How do you grip a patch of protein that is greasy in the middle and charged around the edges? That is the problem posed by our target, a DUF5071 domain-containing protein from Burkholderiales. Its largely helical site presents a tryptophan and a phenylalanine among glutamates, histidines and an arginine, so a binder has to cover aromatic rings while accommodating their polar neighbors.

The target sequence was: MTPLLPKNSNDVAAAQHLVELGYPAVEPVLKSLFQWLETSGSPVEMVMRRFFAELGAPALDLVRDALTVKIKPVRKHALLRFVLPFWPRSLIAELEQELMALVHGTDVYGLDIHALSLLMRNQVGHAGELESWYRFKTQRLEEHLEALRAIPSSA

The starting minibinder, 70 residues long, was: MTEEEKRERRREARELFPLTMARLRADRAKLKAGIRKSGSPTAPKSLKGADELFDELEREAREALREALR

Backbone model:
């Protein structure tokens, strides 16, 4: 029996076949399918985004681990923007600690902003604490925007 | 860049750096005050996160000064 895993980031047929098999049938390869979320919007990743967005709870531990490690910010970005927004509040609440850790940082991918958005939109965490972080992050971005607007432009 | 332009850049950096650091101190205090006022049971962890973030921002400001003075 040959595994039907995608051979590369363009192997949509294999990816779609595994999605059609679905959970729990794909449980043995779920970690392997999760790895494609770091391929910067490849055709296979597009299929996997939808799959994990619909899957929810079976992927919770994979997502928690991915948000916790210090590497692979592209995968974190994909999770925060294209997977987690479709999860119910009860699952987002299970990730409160990991999302708050992202809020405490800053990075070129805006992981802190996406994490804060998930927490506030789902009403997960302490509202007053989140408001304080929201005001700070907003003020900082406004300062950067003002700096850009001060650049002379001829167009 | 001319030597005159380099001297002006250095002067501006020396003038602006203490203002930048004062602003960072004020922003840190404001954020931490908001977190404390919230009464959150997770405030201690959030306060530590705020301090770590501002320590990094201050480190970046000092590095930017060093580059501007070259």
């Amino acid at each position: 029996m040959t595994p039907l895993l995608p051979k590369n980031s363009n192997d949509v047929a294999a990816a779609q076949h595994l999605v059609e098999l679905g959970y729990p049938a794909v449980e043995p390869v779920l970690k392997s399918l999760f790895q494609w979320l770091e391929t910067s919007g490849s055709p296979v990743e597009m299929v996997m985004r939808r799959f994990f967005a619909e899957l929810g709870a079976p992927a919770l531990d994979l997502v928690r681990d991915a948000l916790t490690v210090k590497i692979k910010p592209v995968r974190k970005h994909a999770l925060l923007r294209f997977v987690l927004p479709f999860w119910p509040r009860s699952l987002i609440a299970e990730l409160e600690q990991e999302l708050m850790a992202l809020v405490h940082g800053t990075d070129v991918y805006g992981l802190d902003i996406h994490a804060l958005s998930l927490l506030m939109r789902n009403q997960v965490g302490h509202a007053g604490e989140l408001e304080s972080w929201y005001r700070f992050k907003t003020q900082r971005l406004e300062e950067h925007l003002e700096a850009l607007r001060a650049i002379p432009s001829s167009a | 860049m001319t030597e005159e332009e380099k001297r002006e850049r250095r002067r501006e950096a020396r003038e602006l750096f203490p203002l930048t650091m004062a602003r960072l101190r004020a922003d840190r205090a404001k954020l931490k005050a908001g977190i404390r006022k919230s009464g959150s049971p997770t405030a201690p962890k959030s306060l530590k996160g705020a301090d770590e973030l501002f320590d990094e921002l201050e480190r970046e400001a000092r590095e930017a000064l060093r580059e501007a003075l070259r």

All the structures and effects I describe were computed from predicted models of the complex, and none was measured.

The binder laid two helices and their connecting loop across the target's Trp133 and Phe136. The loop end lay by the target's His126 and Glu129, and the other end of the interface by its Arg140 and Glu143. A script chose the mutations, always in the binder, and each candidate was built on the best design so far and compared with it.

We begin with Ile35→Ala + Ser40→Met + Lys45→Ser. Ile35, in the first helix, rested on the target's Trp133. Ser40, in the loop, touched the target's His126 and hydrogen-bonded to its Glu129, while Lys45, in the second helix, grazed its Gln97 and His104. The calculation strongly disfavored the combination, and gave no reliable placement for the binder. Lost cover over the tryptophan or crowding at the loop could be responsible, so the starting design stayed.

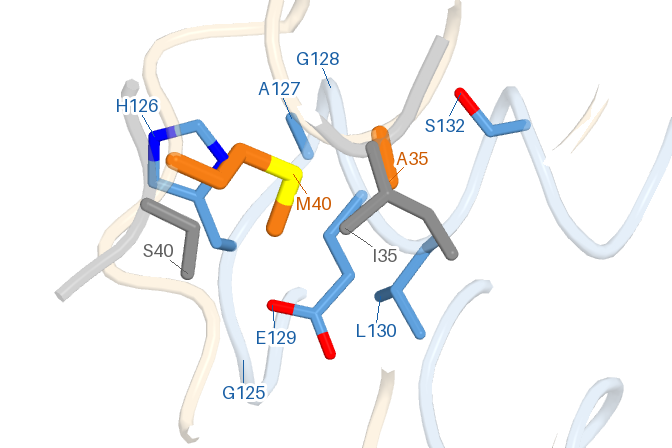
Ser40→Met and Ile35→Ala are laid onto the earlier pose near target His126, Glu129 and Ser132, with old side chains gray, new ones orange and target residues blue. Throughout, dashed lines are the polar contacts of just the one model drawn; the text counts only contacts that most of the models share.

Next came Leu31→Val + Lys45→Glu. Leu31 reached from the first helix to the target's Ser132, Trp133 and Phe136, whereas Lys45 was peripheral. This pair was predicted to be very harmful, leaving the binding mode uncertain. Valine may be too short to span both rings, though the charge reversal could also have mattered.

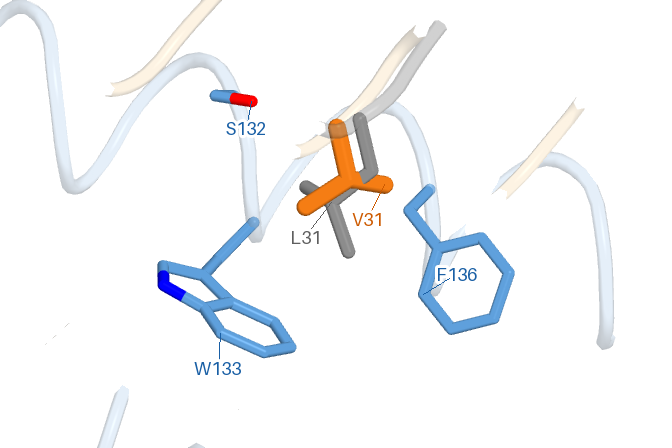
Leu31→Val is shown with target Ser132, Trp133 and Phe136.

In Ile35→Ser + Ser38→Asn + Leu57→Gln, the isoleucine had covered the target's Trp133. Ser38, ending the first helix, touched the target's Gly128 and made a backbone hydrogen bond to its His126, and Leu57, in the second helix, lay against its Arg140. The predicted effect was severely deleterious, with no dependable complex. Making two hydrophobic contacts polar plausibly cost buried surface.

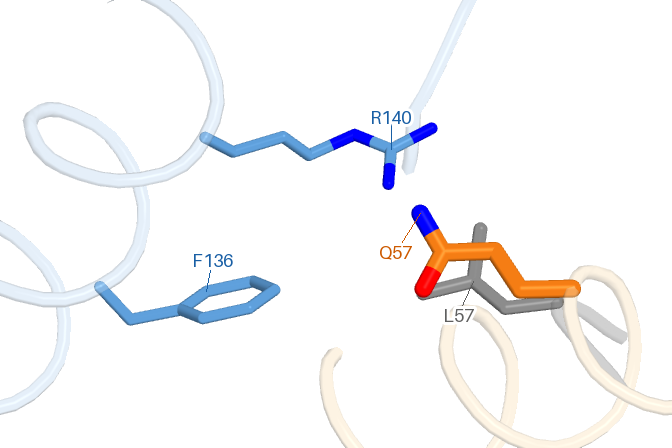
Leu57→Gln is laid onto the earlier pose beside target Phe136 and Arg140.

Ser46→Ala + Ala50→Met changed the second helix, where Ser46 hydrogen-bonded to the target's Glu129 and Trp133, and Ala50 sat against that same tryptophan. The candidate was predicted to be highly damaging, and its docking was unresolved. Alanine has no hydroxyl for those bonds, and methionine needs more room, so either could explain it.

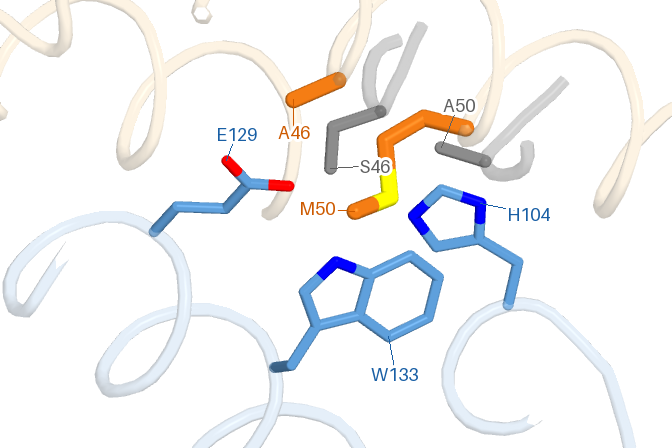
Ser46→Ala and Ala50→Met are shown with target His104, Glu129 and Trp133.

Then came Leu31→Tyr + Phe54→Trp. Both original residues, one from each helix, touched the target's Phe136, and the leucine also met its Ser132 and Trp133. The calculation heavily disfavored this pair and found no convincing arrangement. Two larger rings may have overfilled the space between the helices and the target.

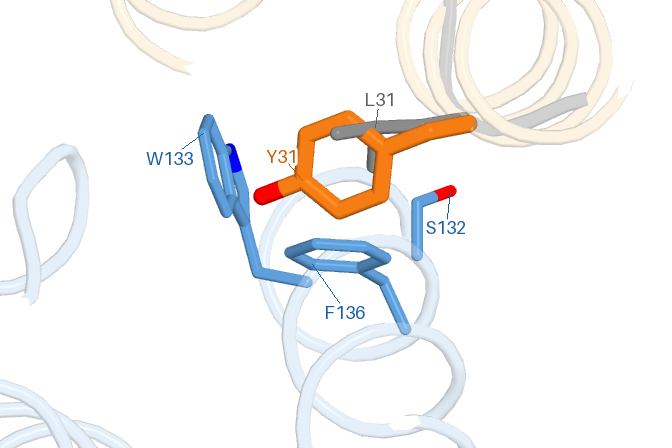
Leu31→Tyr is laid onto the earlier pose against target Ser132, Trp133 and Phe136.

Ser46→Asp changed only the serine that bonded to the target's Glu129 and Trp133. On its own it was predicted to be very harmful, and the binder lost its defined position. A serine hydroxyl can donate a hydrogen bond to glutamate. Aspartate normally cannot, and it probably set one negative charge against another.

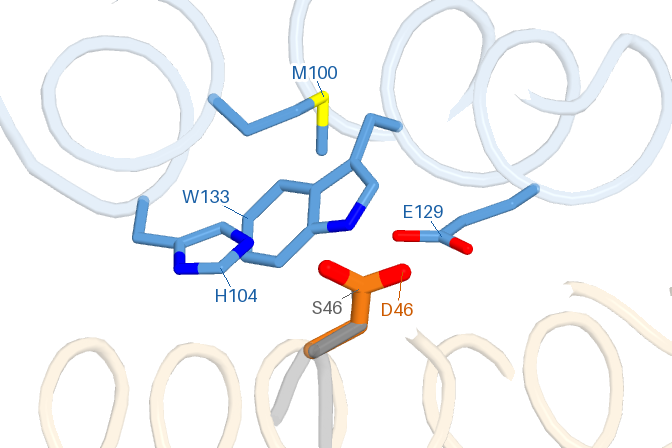
Ser46→Asp is laid onto the earlier pose among target His104, Glu129 and Trp133.

Now consider Asp27→Gln + Ser40→Ala. Asp27, in the first helix, hydrogen-bonded to the target's Gln139 but lay near its negatively charged Glu143. Ser40 touched the target's His126 and bonded to its Glu129. The pair was predicted to be beneficial, and became the best design so far. Gln27 now hydrogen-bonded to Glu143, while Ala40 kept touching both of the serine's partners without the hydrogen bond. The binder's Ser38 also gained contact with Glu129, and its Pro41 with His126. Relief of charge repulsion is an attractive explanation, but a snugger loop may share the credit.

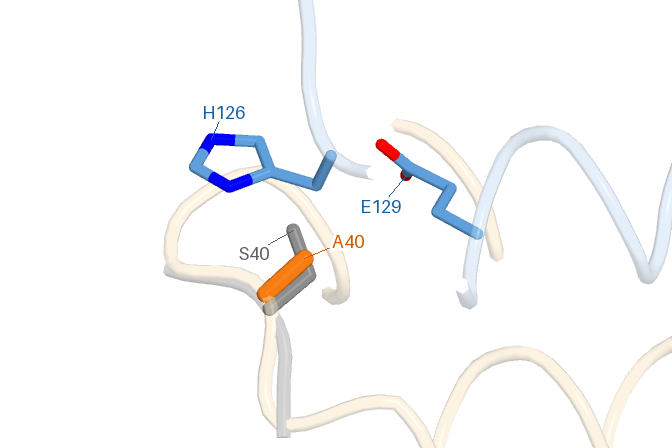
Ser40→Ala is shown with target His126 and Glu129.

On that background, Ser38→Gly removed a side chain lying against the target's Gly128 and Glu129. This single mutation was predicted to be severely damaging, with no trustworthy binding geometry. Glycine probably gave up those contacts and loosened the end of the helix.

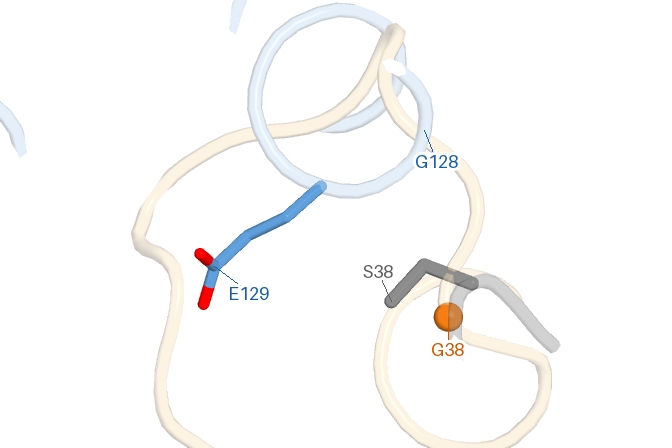
Ser38→Gly is laid onto the earlier pose next to target Gly128 and Glu129.

Leu53→Asp + Phe54→Tyr altered neighbors in the second helix. Leu53 touched the target's Gly105, Thr106, Trp133 and Phe136, and Phe54 also met Phe136. The calculation strongly disfavored the candidate and could not settle on a complex. Burying a carboxylate beside aromatic rings is costly, which makes aspartate my main suspect, though the tyrosine was not tested separately.

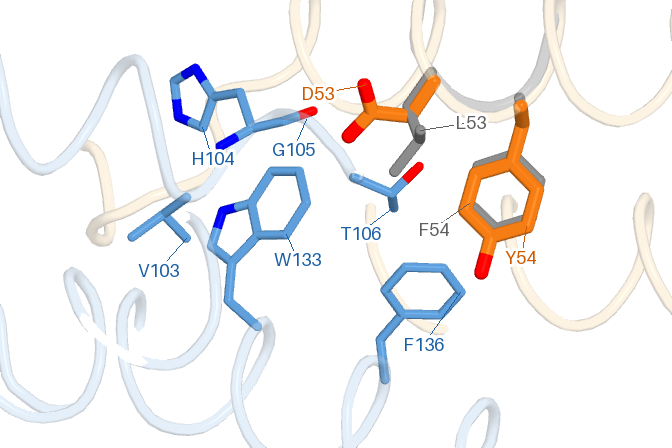
Leu53→Asp and Phe54→Tyr are laid onto the earlier pose near target Thr106, Trp133 and Phe136.

With Gln27→Arg + Ala50→Arg, the residues replaced were the glutamine bonded to the target's Glu143 and the alanine against its Trp133. The prediction was a large deleterious effect, without a credible placement. Arginine at 27 might have paired with Glu143, but it would also approach the target's Arg140, and arginine at 50 may simply not have fitted.

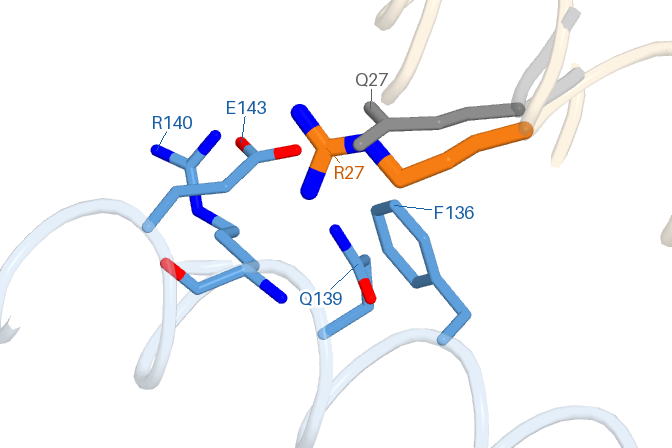
Gln27→Arg is laid onto the earlier pose by target Gln139, Arg140 and Glu143.

Ala40→Leu + Ala50→Leu enlarged the loop alanine beside the target's His126 and Glu129, and the helical alanine on its Trp133. Together they were predicted to be very harmful, and the binder's position became uncertain. Extra hydrophobic surface helps only where there is room, and one or both spots apparently had little.

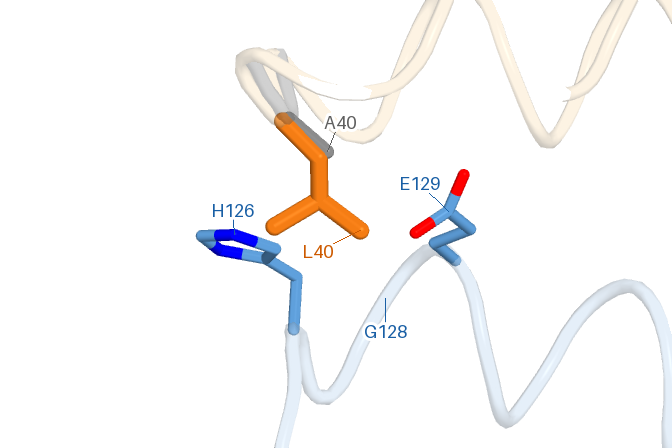
Ala40→Leu is laid onto the earlier pose near target His126, Gly128 and Glu129.

In Thr42→Ala + Ala50→Lys, the threonine, at the start of the second helix, had hydrogen-bonded to the target's Glu129, and the alanine had touched its Trp133. This candidate was predicted to be highly damaging, with no clear docking. It removed a hydroxyl and put a long, charged chain by the tryptophan, and either might have sufficed.

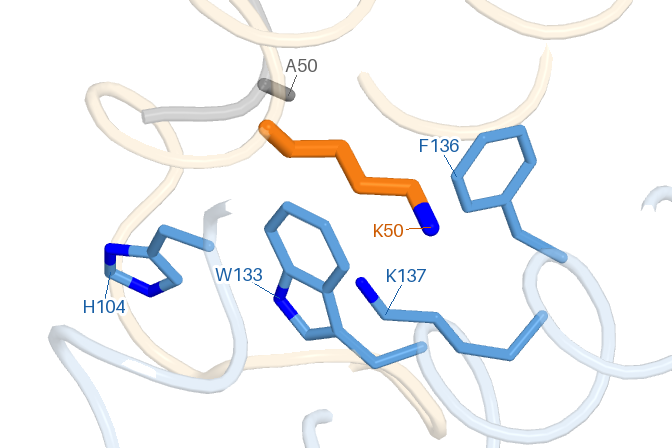
Ala50→Lys is laid onto the earlier pose among target His104, Trp133, Phe136 and Lys137.

Leu57→Tyr changed just the leucine lying against the target's Arg140. The calculation favored it, and it was carried forward in the best design so far. Tyr57 kept that contact and added a hydrogen bond to the arginine. Tyrosine probably suits this partner because it offers both a flat surface to lie against and an oxygen to accept a hydrogen bond.

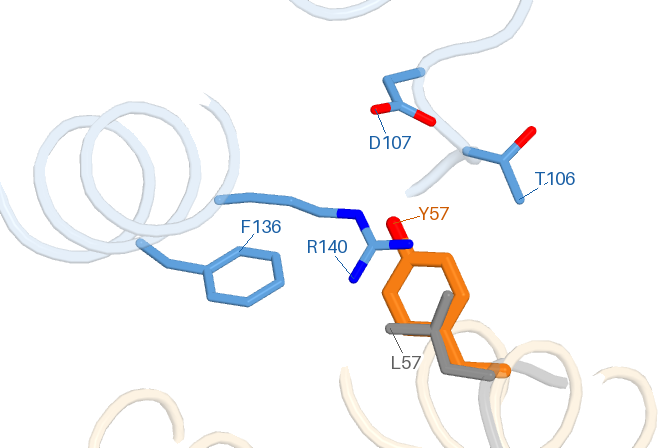
Leu57→Tyr is shown with target Thr106, Phe136 and Arg140.

Next was Glu12→Arg + Phe17→His + Thr42→Arg. The first two positions, in the first helix, had no consistent contact with the target, while Thr42 bonded to its Glu129. The set was predicted to be severely deleterious, and yielded no reliable complex. Arginine may be too long to replace the threonine's close hydrogen bond, although the distant mutations could have disturbed the binder itself.

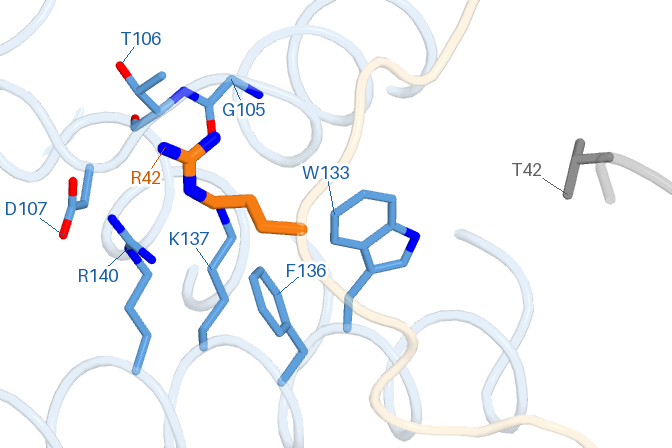
Thr42→Arg is laid onto the earlier pose, with target Thr106, Trp133, Phe136 and Arg140 drawn.

Phe17→His + Lys45→Val involved a phenylalanine away from the interface and the lysine that brushed the target's Gln97 and His104. The calculation strongly disfavored this pair, leaving the binding mode undefined. The contacts do not explain that, though Phe17 might support the binder's own fold.

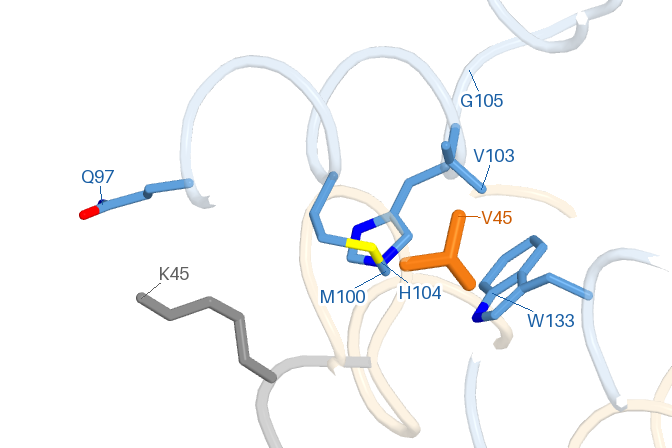
Lys45→Val is laid onto the earlier pose near target Gln97, Met100 and His104.

Then we have Ala29→Ser + Lys30→Glu + Thr42→Arg. In the first helix, Ala29 had no lasting target contact and Lys30 only skimmed the target's Gln139, while Thr42 bonded to its Glu129. The candidate was predicted to be very harmful, again without a dependable placement. The recurrence of Arg42 casts suspicion on it, but it was never tried alone.

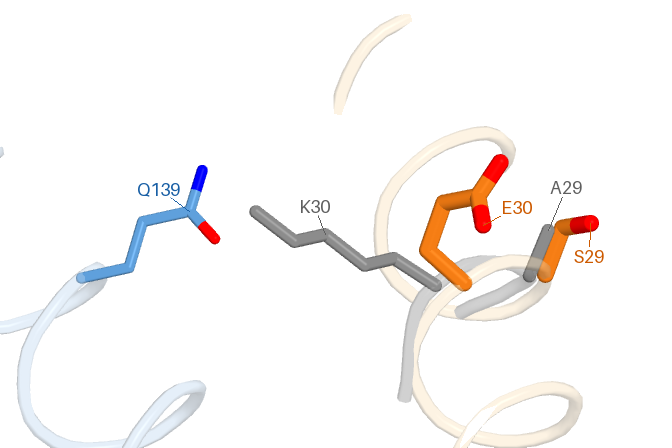
Lys30→Glu and Ala29→Ser are laid onto the earlier pose near target Gln139.

Thr42→Phe + Ala50→Tyr put aromatic rings in place of the threonine bonded to the target's Glu129 and the alanine against its Trp133. The predicted damage was large, and no convincing complex emerged. A lost hydrogen bond and crowding at the tryptophan are both plausible causes.

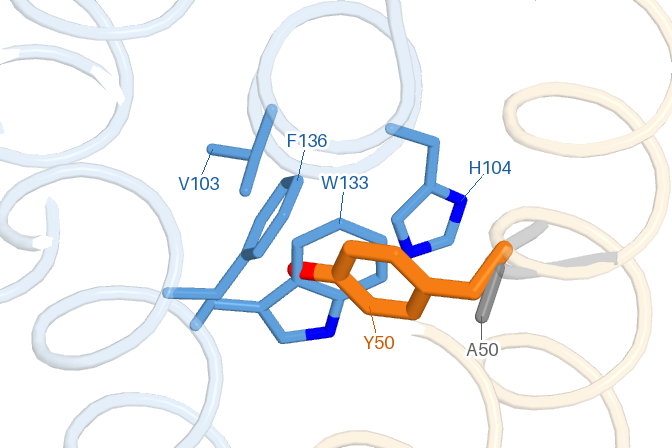
Ala50→Tyr is laid onto the earlier pose among target His104, Trp133 and Phe136.

Another candidate combined Leu19→Lys + Phe54→Val + Glu56→Leu. Leu19, in the first helix, made no regular target contact. In the second helix, Phe54 lay against the target's Phe136, and Glu56 grazed its Thr106. This set was predicted to be highly advantageous, and became the best design so far. Lys19 stayed clear of the target, Val54 still met Phe136, and Leu56 still only grazed Thr106.

The gains appeared elsewhere. The binder's Arg23 came against the target's Glu143, formed a salt bridge with its Glu146 and was no longer close to its like-charged Arg140, while the binder's Gln27 reached Phe136. Perhaps the smaller valine let the first helix settle closer, but no mutation was isolated.

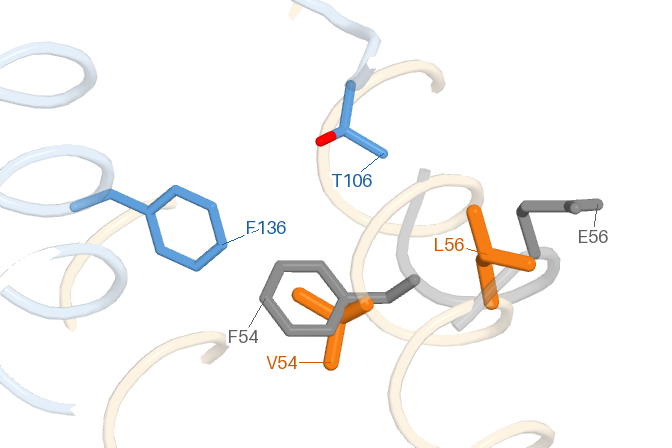
Phe54→Val and Glu56→Leu are shown with target Thr106 and Phe136.

Pro44→Ala + Lys45→Val changed the early part of the second helix, where the proline had no persistent target contact and the lysine brushed the target's Gln97 and His104. The pair was predicted to be harmful and was not kept. Ala44 remained off the interface, and Val45 grazed only His104. Such marginal contacts explain little, and a change in local backbone preferences is possible.

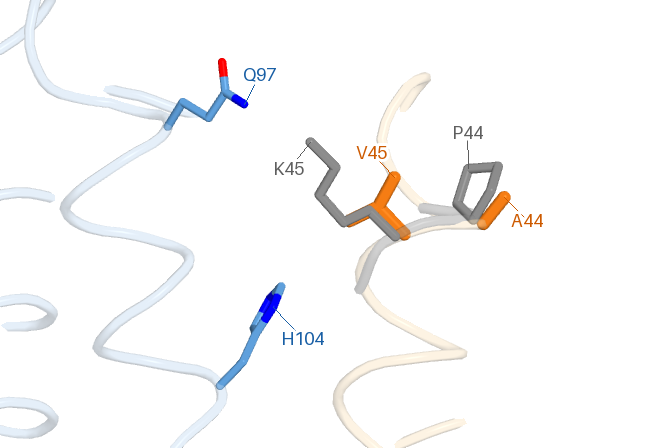
Lys45→Val and Pro44→Ala are shown with target Gln97 and His104.

The best design overall therefore carried Leu19→Lys + Asp27→Gln + Ser40→Ala + Phe54→Val + Glu56→Leu + Leu57→Tyr. The calculation favored it over the start by a wide margin, and modelled its interface with confidence.

Its sequence was: MTEEEKRERRREARELFPKTMARLRAQRAKLKAGIRKSGAPTAPKSLKGADELVDLYEREAREALREALR

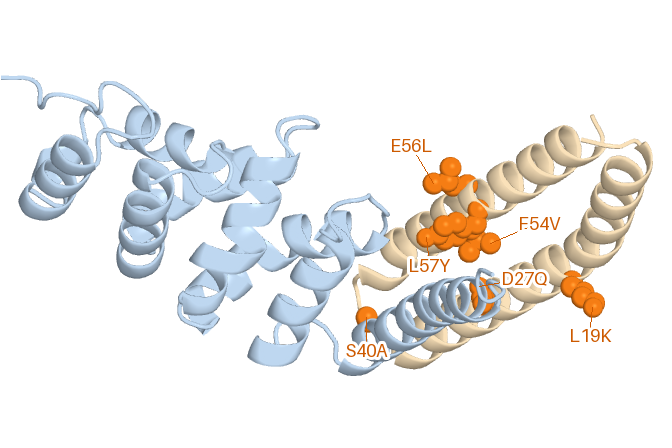
The whole final complex is shown with the target pale blue, the binder pale orange and the side chains that differ from the start as orange spheres.

So what does this target want? The predictions favored a closely fitted hydrophobic cover over its Trp133 and Phe136, supplied by the binder's Leu31, Ile35, Ala50, Leu53 and Val54. Around the target's Glu129, they favored small binder residues, with Ser38 and Ala40 for close contact and the hydroxyls of Thr42 and Ser46 for hydrogen bonds. At the charged far end, the binder's Arg23 paired with the target's Glu143 and Glu146, neutral Gln27 hydrogen-bonded to the target's Arg140 and Glu143, and Tyr57 lay against its Thr106, Phe136 and Arg140.

The clearest things to avoid, each tested alone, were aspartate at binder position 46 and glycine at 38. Evidence from combined mutations also argued against bulk at 40, 42 and 50, larger rings at 54, smaller or more polar residues at 31, 35 and 53, and an acid at 27. For this site, the predictions favor side chains that fit the aromatic center without crowding it, surrounded by polar groups that complement the target's charges.